Biochemist: A phenylalanine on one of the target's helices stands out, with a histidine and acidic residues nearby. The protein is a DUF2622 domain-containing protein from Salmonella enterica, and our binder is a nanobody.

The target sequence, possibly a single domain: MAKYIVRVELHGADDPEPYEVLHKFMLKYGFLKSLPVDGGDYPLPTAEYYIEHDSFDEISFYAHSSASVATAGIRMGFEILFSELKSVTLETTPPSPPQTIRC

The starting nanobody: QVQLVESGGGLVQAGGSLRLSCAASGSPKRIMDMGWYRQAPGKQREVVATSLPRGLTYYADSVKGRFTISRDNDKNTVDLQMNNLKPEDTADYYCRAMVRRSGKQYYDYWGQGTQVTVSS

Predicted starting complex, target first:
């Protein structure tokens, strides 16, 4: 099972609604807004998601479907970046300390 | 080439029910998402409900519990059962299908729309 960080950017209006729809769909497909580690979850930077999955083709579709559903009615563009992880360290401004995610 | 035809719209009193139907022609094997959007006068088109692969469904919060989406992959149809209709459900309703072409190419197809009017 491979691990991914997925960043989604929706172009166009400053209205928060398209991102709210995106978030609901990403969650429906099993994406997380945080990195799960022992002792808790660490929030990801804005517009980034985490998933573990056996098929890149499926997660690529899931992210595309989510962004497409969120933007299709208003004809906004979007971009999606997929990063497959070997290891990851998340650093945030206080109060979360930096931590390496154990895979 | 995919064509979508909606039916079932009309005028109904608040608290009533309607069933919308959408049929896709052109026999595409790779219809991924199939669902319903709506647009009220002066507003942007918004998602109402979508049937996703592997039997997953999505509903906008404003319709959850009142609307039910169903899909027949053999007939390439998607239906929307709308119960307990409210005046705020008044809109043009559009069927959308997202079709996967070769590789990671995805195309949106839209129907012409069907009007739903809910009177007080």

Structural biologist: Every structure and binding outcome here is computed, not measured. Numbering runs sequentially along each chain, without an antibody scheme. Each round makes swaps in the best binder so far, the reference, and is compared with it.

Biochemist: Judge the Y58->H and G103->P variant: does binding drop?

Structural biologist: No, it's predicted to climb, so this becomes the reference. In CDR2, the tyrosine lies against target K24 and F25, while the smaller histidine settles among V21, F25 and V69, perhaps fitting that hydrophobic patch better. The CDR3 proline only grazes target D57. Neither swap can take the credit alone.

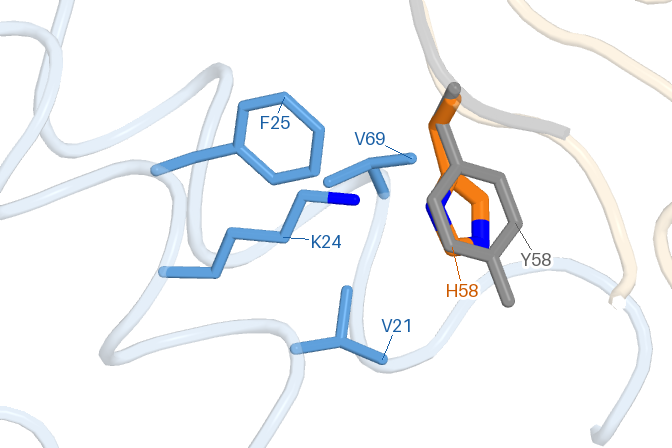
Y58->H by target V21, K24, F25 and V69, with the old binder overlaid on the new pose; old side chain gray, new orange, target blue. These views use one predicted model apiece and draw its polar contacts as dashes; the text follows the consensus of the predictions, so the two can differ.

Biochemist: Is the M32->L variant a stronger binder?

Structural biologist: Yes, stronger in the prediction, and it carries forward. Both side chains at this CDR1 position meet target F61, H64 and S65, so the contacts don't explain the gain. Leucine may fill the same space with less flexibility to lose.

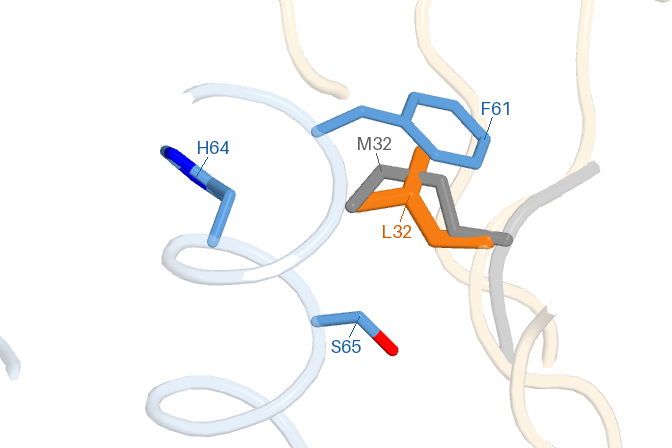
M32->L beside target F61, H64 and S65.

Biochemist: What about L32->E, L52->I and Y106->W together? Worth it?

Structural biologist: Probably not; predicted binding falls sharply. Glutamate keeps only target F61 of leucine's partners, and CDR2 residue 52 trades target F25 and V69 for Y29. The CDR3 tryptophan adds a hydrogen bond to target H64, but the pose shifts and binder R30 loses its salt bridge to target D57. A charge beside an aromatic ring is one plausible cost.

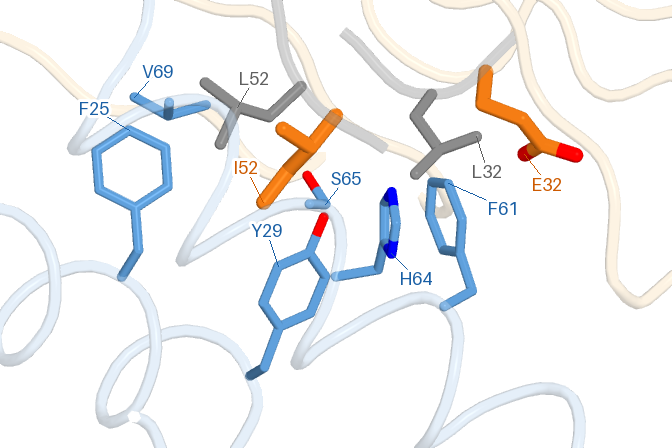
L52->I and L32->E with target F25, Y29, F61, H64, S65 and V69.

Biochemist: Does binding drop with T50->E?

Structural biologist: Yes, it drops in the model. This CDR2 residue touches target V69 either way, but valine offers a carboxylate nothing in exchange for the water it sheds, which may be the problem. Binder D33 also loses its hydrogen bond to target S68.

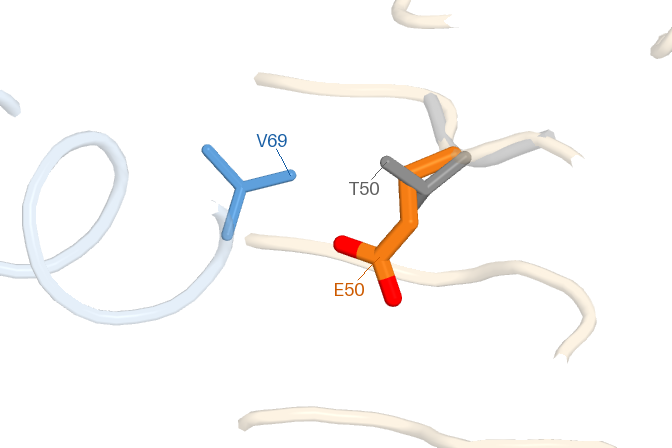
T50->E next to target V69.

Biochemist: Do D33->S and D108->E make a stronger binder?

Structural biologist: No, a much weaker one is predicted. The CDR1 aspartate hydrogen-bonds to target S68 and touches V69, whereas serine holds on to nothing. CDR3 residue 108 has no lasting contact in either form, so I suspect serine is too short.

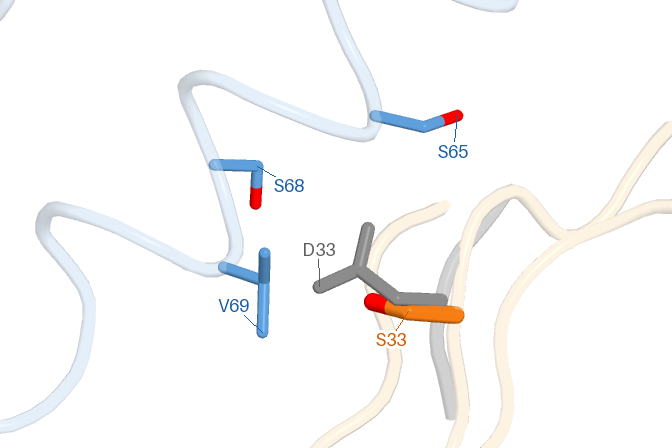
D33->S with target S65, S68 and V69.

Biochemist: Are D33->N, T57->A and K104->G worth making?

Structural biologist: Probably, yes. A gain in binding is predicted, and all three enter the reference. Residue 33 leaves target S68 and V69 to hydrogen-bond with both the side chain and backbone of S65. Asparagine matches aspartate's size but can donate hydrogen bonds too. Binder residue 57 still skims target F25 and 104 stays clear, so asparagine is the likeliest contributor, though it isn't isolated.

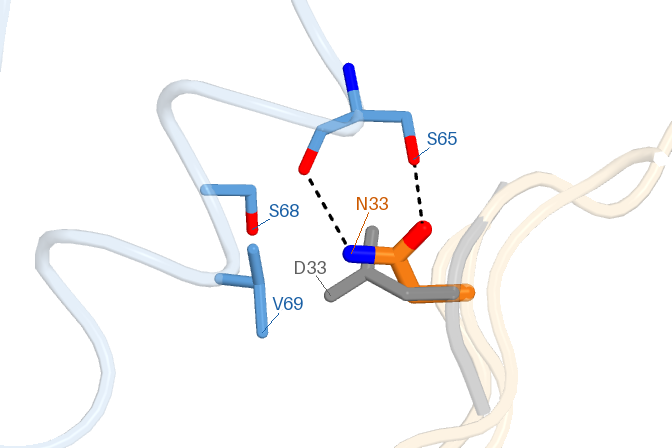
D33->N with target S65, S68 and V69.

Biochemist: Judge R30->H, A57->I and P103->Y: does binding drop?

Structural biologist: Yes, it's expected to drop. The CDR1 arginine forms salt bridges with target D57 and E58 and leans on F61; the shorter, mostly neutral histidine just brushes F61. Isoleucine hardly meets target F25. Tyrosine reaches target F56 and D57, but that apparently can't offset the lost charge pairing.

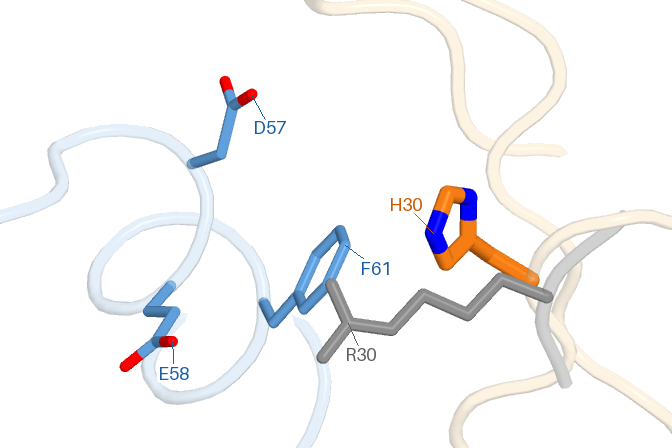
R30->H near target D57, E58 and F61.

Biochemist: Is the P103->L variant stronger?

Structural biologist: No, it's predicted to bind about as well, so proline stays. Leucine exchanges a glancing touch on target D57 for contact with F56, while binder R30 loses its bridge to target E58. Added hydrophobic contact here brings no net benefit.

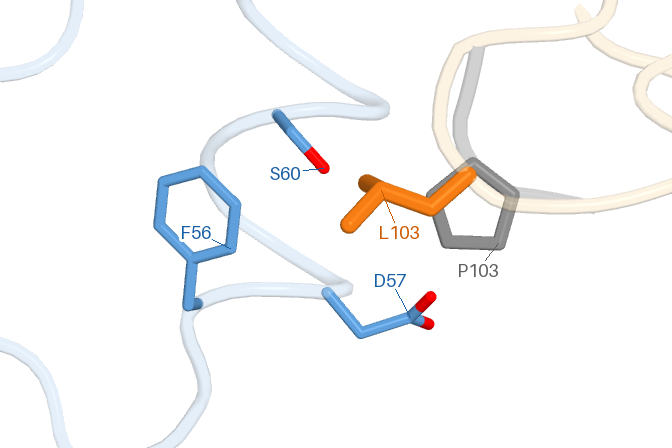
P103->L near target F56, D57 and S60.

Biochemist: I'm thinking about P103->N with Y106->K. Worth it?

Structural biologist: Probably not; binding is predicted to fall. Neither new side chain keeps hold of the target. Proline has little contact to lose, but the tyrosine rests against target H64, and a flexible lysine is probably a poor substitute for that flat ring.

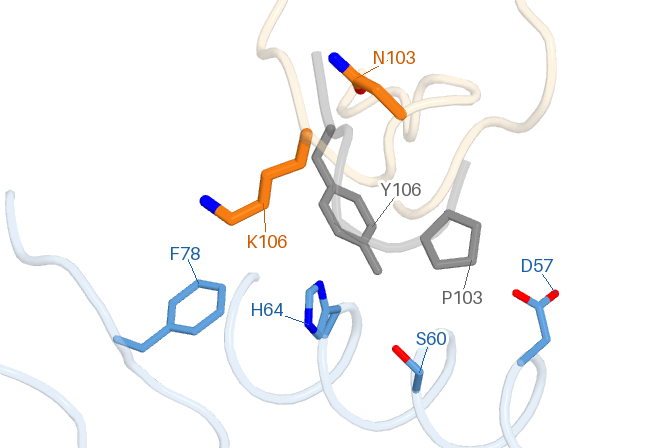
Y106->K and P103->N with target D57, S60, H64 and F78.

Biochemist: Does L56->F make binding drop?

Structural biologist: No, computed binding holds steady, and the reference keeps leucine. Both side chains at this CDR2 position lie against target F25, K28 and Y29. There seems to be room for a ring, but no reward for it.

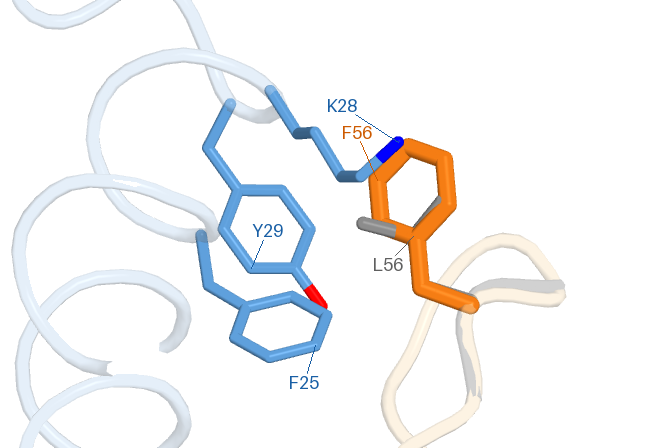
L56->F beside target F25, K28 and Y29.

Biochemist: Is the variant with L32->D, L52->M and L56->I stronger?

Structural biologist: No, it's modelled as a weaker binder. Yet aspartate adds hydrogen bonds to target H64 and S65, methionine adds Y29 and S65 to its partners, and isoleucine keeps leucine's. Elsewhere, binder R54 lets go of target Y29, and binder H58 of target V21. Burying an acid at 32 may cost more than its bonds repay, though the swaps can't be separated.

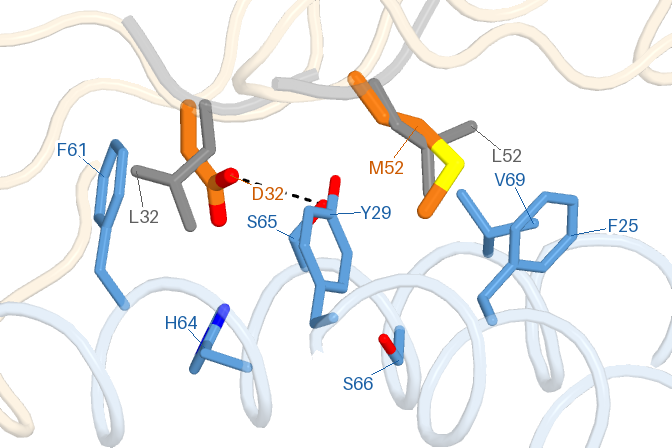
L52->M and L32->D with target F25, Y29, F61, H64, S65, S66 and V69.

Biochemist: Would H58->L with Y106->N be worth it?

Structural biologist: Probably not; a large loss of binding is predicted. Leucine retains target F25 and V69 but misses V21. Asparagine still touches target H64 and even hydrogen-bonds to it. Both swaps remove a ring, so shape may matter, but these modest contact changes don't account for so large a fall.

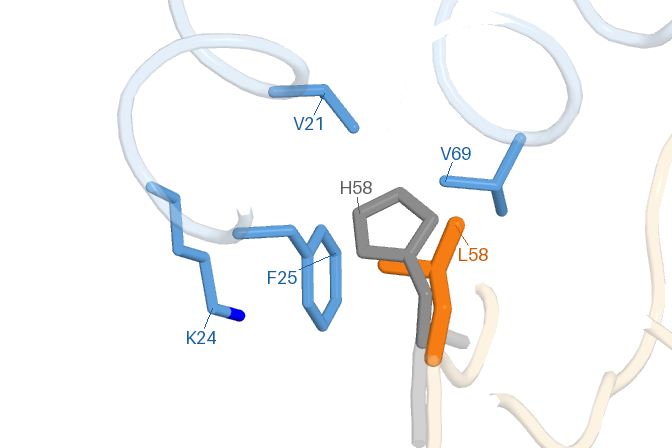
H58->L with target V21, K24, F25 and V69.

Biochemist: Judge L52->H, R100->N and Y106->H: does binding drop?

Structural biologist: Yes, steeply in the prediction, and the binder can't be placed reliably, so only the old contacts are informative. Binder L52 covers target F25 and V69, and binder Y106 meets H64. In CDR3, R100 forms a salt bridge and a backbone hydrogen bond with target D57, bonds to S60 and lies along F61. Asparagine lacks that charge and reach, but any of these swaps could contribute.

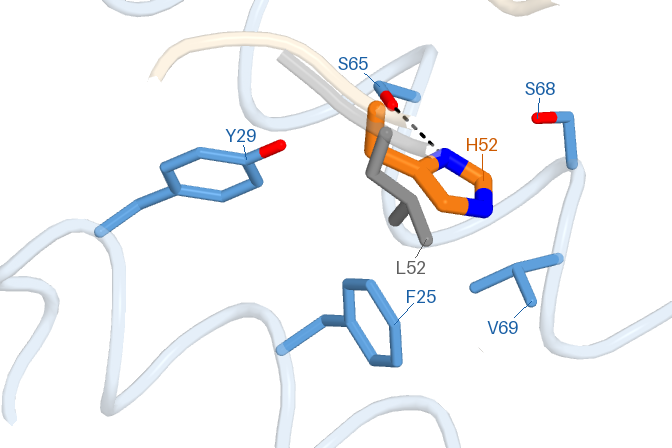
L52->H with target F25, Y29, S65, S68 and V69.

Biochemist: Do L52->Y, A57->G and Y106->H give a stronger binder?

Structural biologist: No, predicted binding is far weaker, again without a trustworthy pose. The alanine has little contact to give up. Tyrosine may be too bulky for leucine's place against target F25 and V69, although the swap facing target H64 is also a suspect.

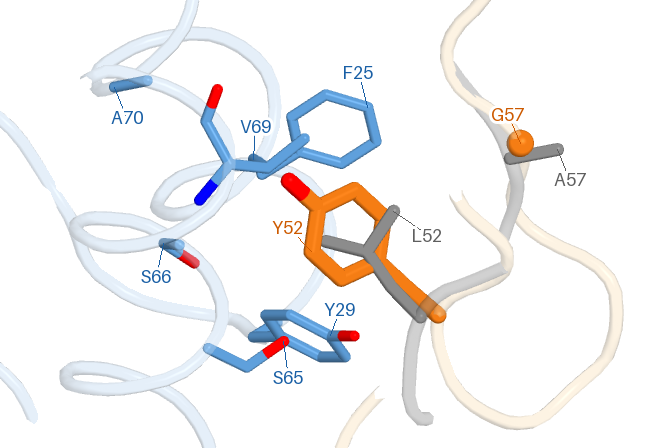
L52->Y and A57->G, overlaid on the earlier design's pose, with target F25, Y29, S65, S66, V69 and A70.

Biochemist: How about N33->Q with L56->N? Worth it?

Structural biologist: Probably not; binding is expected to fall a long way. The longer glutamine still touches target S65 but trades its hydrogen bonds there for one to S68. Asparagine at 56 keeps target F25 and loses K28 and Y29. Altered reach and lost hydrophobic cover could both matter.

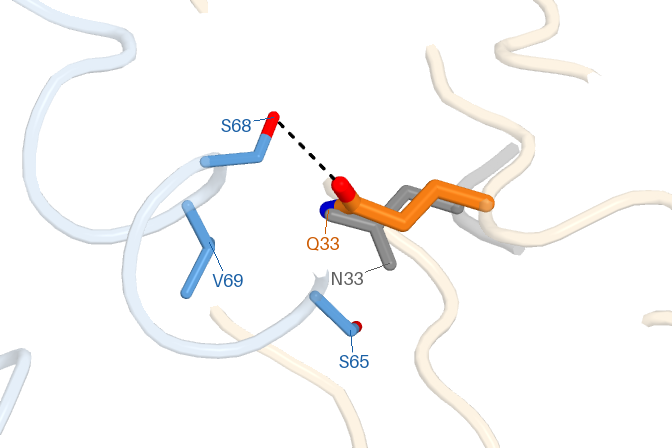
N33->Q with target S65, S68 and V69.

Biochemist: Does binding drop with L52->Y and R54->Q?

Structural biologist: Yes, it's predicted to plunge, and no dependable pose emerges. In the reference, the CDR2 arginine lies against target Y29 and Y62, contacts glutamine might not sustain. Still, every variant with a ring at binder position 52 lacks a convincing pose, this one with binder Y106 intact. That suggests crowding near target F25 and V69, without proving it.

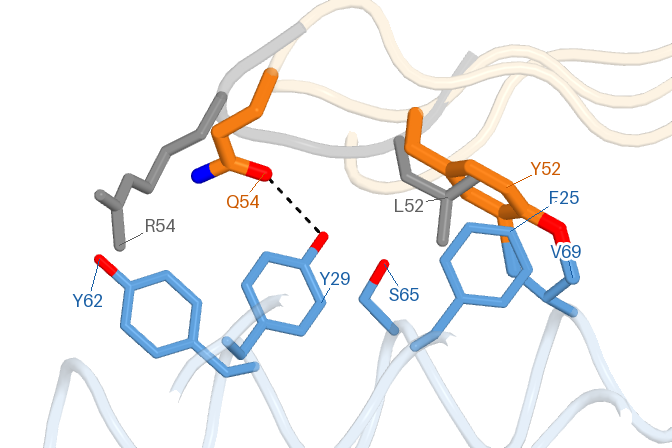
L52->Y and R54->Q with target F25, Y29, Y62, S65 and V69.

Biochemist: Is P103->N alone a stronger binder?

Structural biologist: No, it's computed to bind about as well, and the reference stands. Asparagine gives up proline's faint touch on target D57. Binder R30 loses its bridge to that aspartate, while binder Y106 gains a hydrogen bond to target S60. Since this swap is neutral alone, the earlier loss with Y106->K points to the lysine.

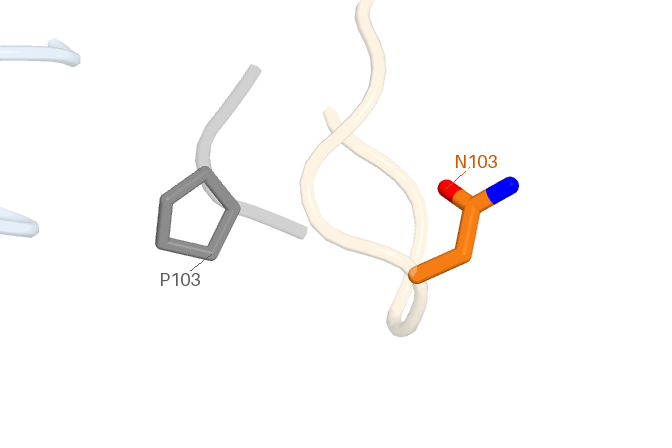
P103->N, with the old binder overlaid on the new pose and no target residue near enough to draw.

Biochemist: Which design comes out best?

Structural biologist: The one from round six, carrying M32->L, D33->N, T57->A, Y58->H, G103->P and K104->G. Its predicted binding is far better than the start's, and its interface is modelled with confidence.

Its sequence: QVQLVESGGGLVQAGGSLRLSCAASGSPKRILNMGWYRQAPGKQREVVATSLPRGLAHYADSVKGRFTISRDNDKNTVDLQMNNLKPEDTADYYCRAMVRRSPGQYYDYWGQGTQVTVSS

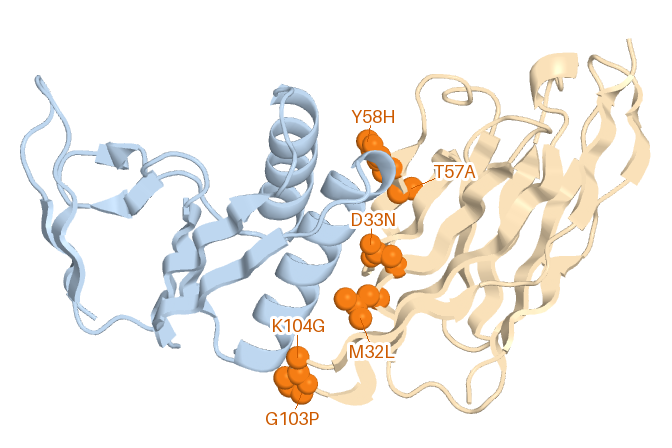
The whole final complex, target pale blue and binder pale orange, with side chains that differ from the start as orange spheres.

Biochemist: So what does this target want from a binder?

Structural biologist: The predictions favor hydrophobic cover on its helices, with specific polar partners alongside. Around target F61, H64 and S65, that means binder leucine at 32, asparagine at 33 for hydrogen bonding, and tyrosine at 106. Over target V21, F25, Y29 and V69, they favor leucine at 52, leucine or phenylalanine at 56, and histidine at 58. Binder P53 and R54 meet the target's Y29 and Y62, while arginines at 30 and 100 complement the acidic patch of target D57 and E58. Binder position 103 is tolerant.

They disfavor glutamate at binder position 50 and, judging from combined swaps, acids at 32, rings at 52, a shorter or longer side chain at 33, a small polar residue at 56, and replacing the arginines or Y106. Extra contacts alone are no assurance of better predicted binding.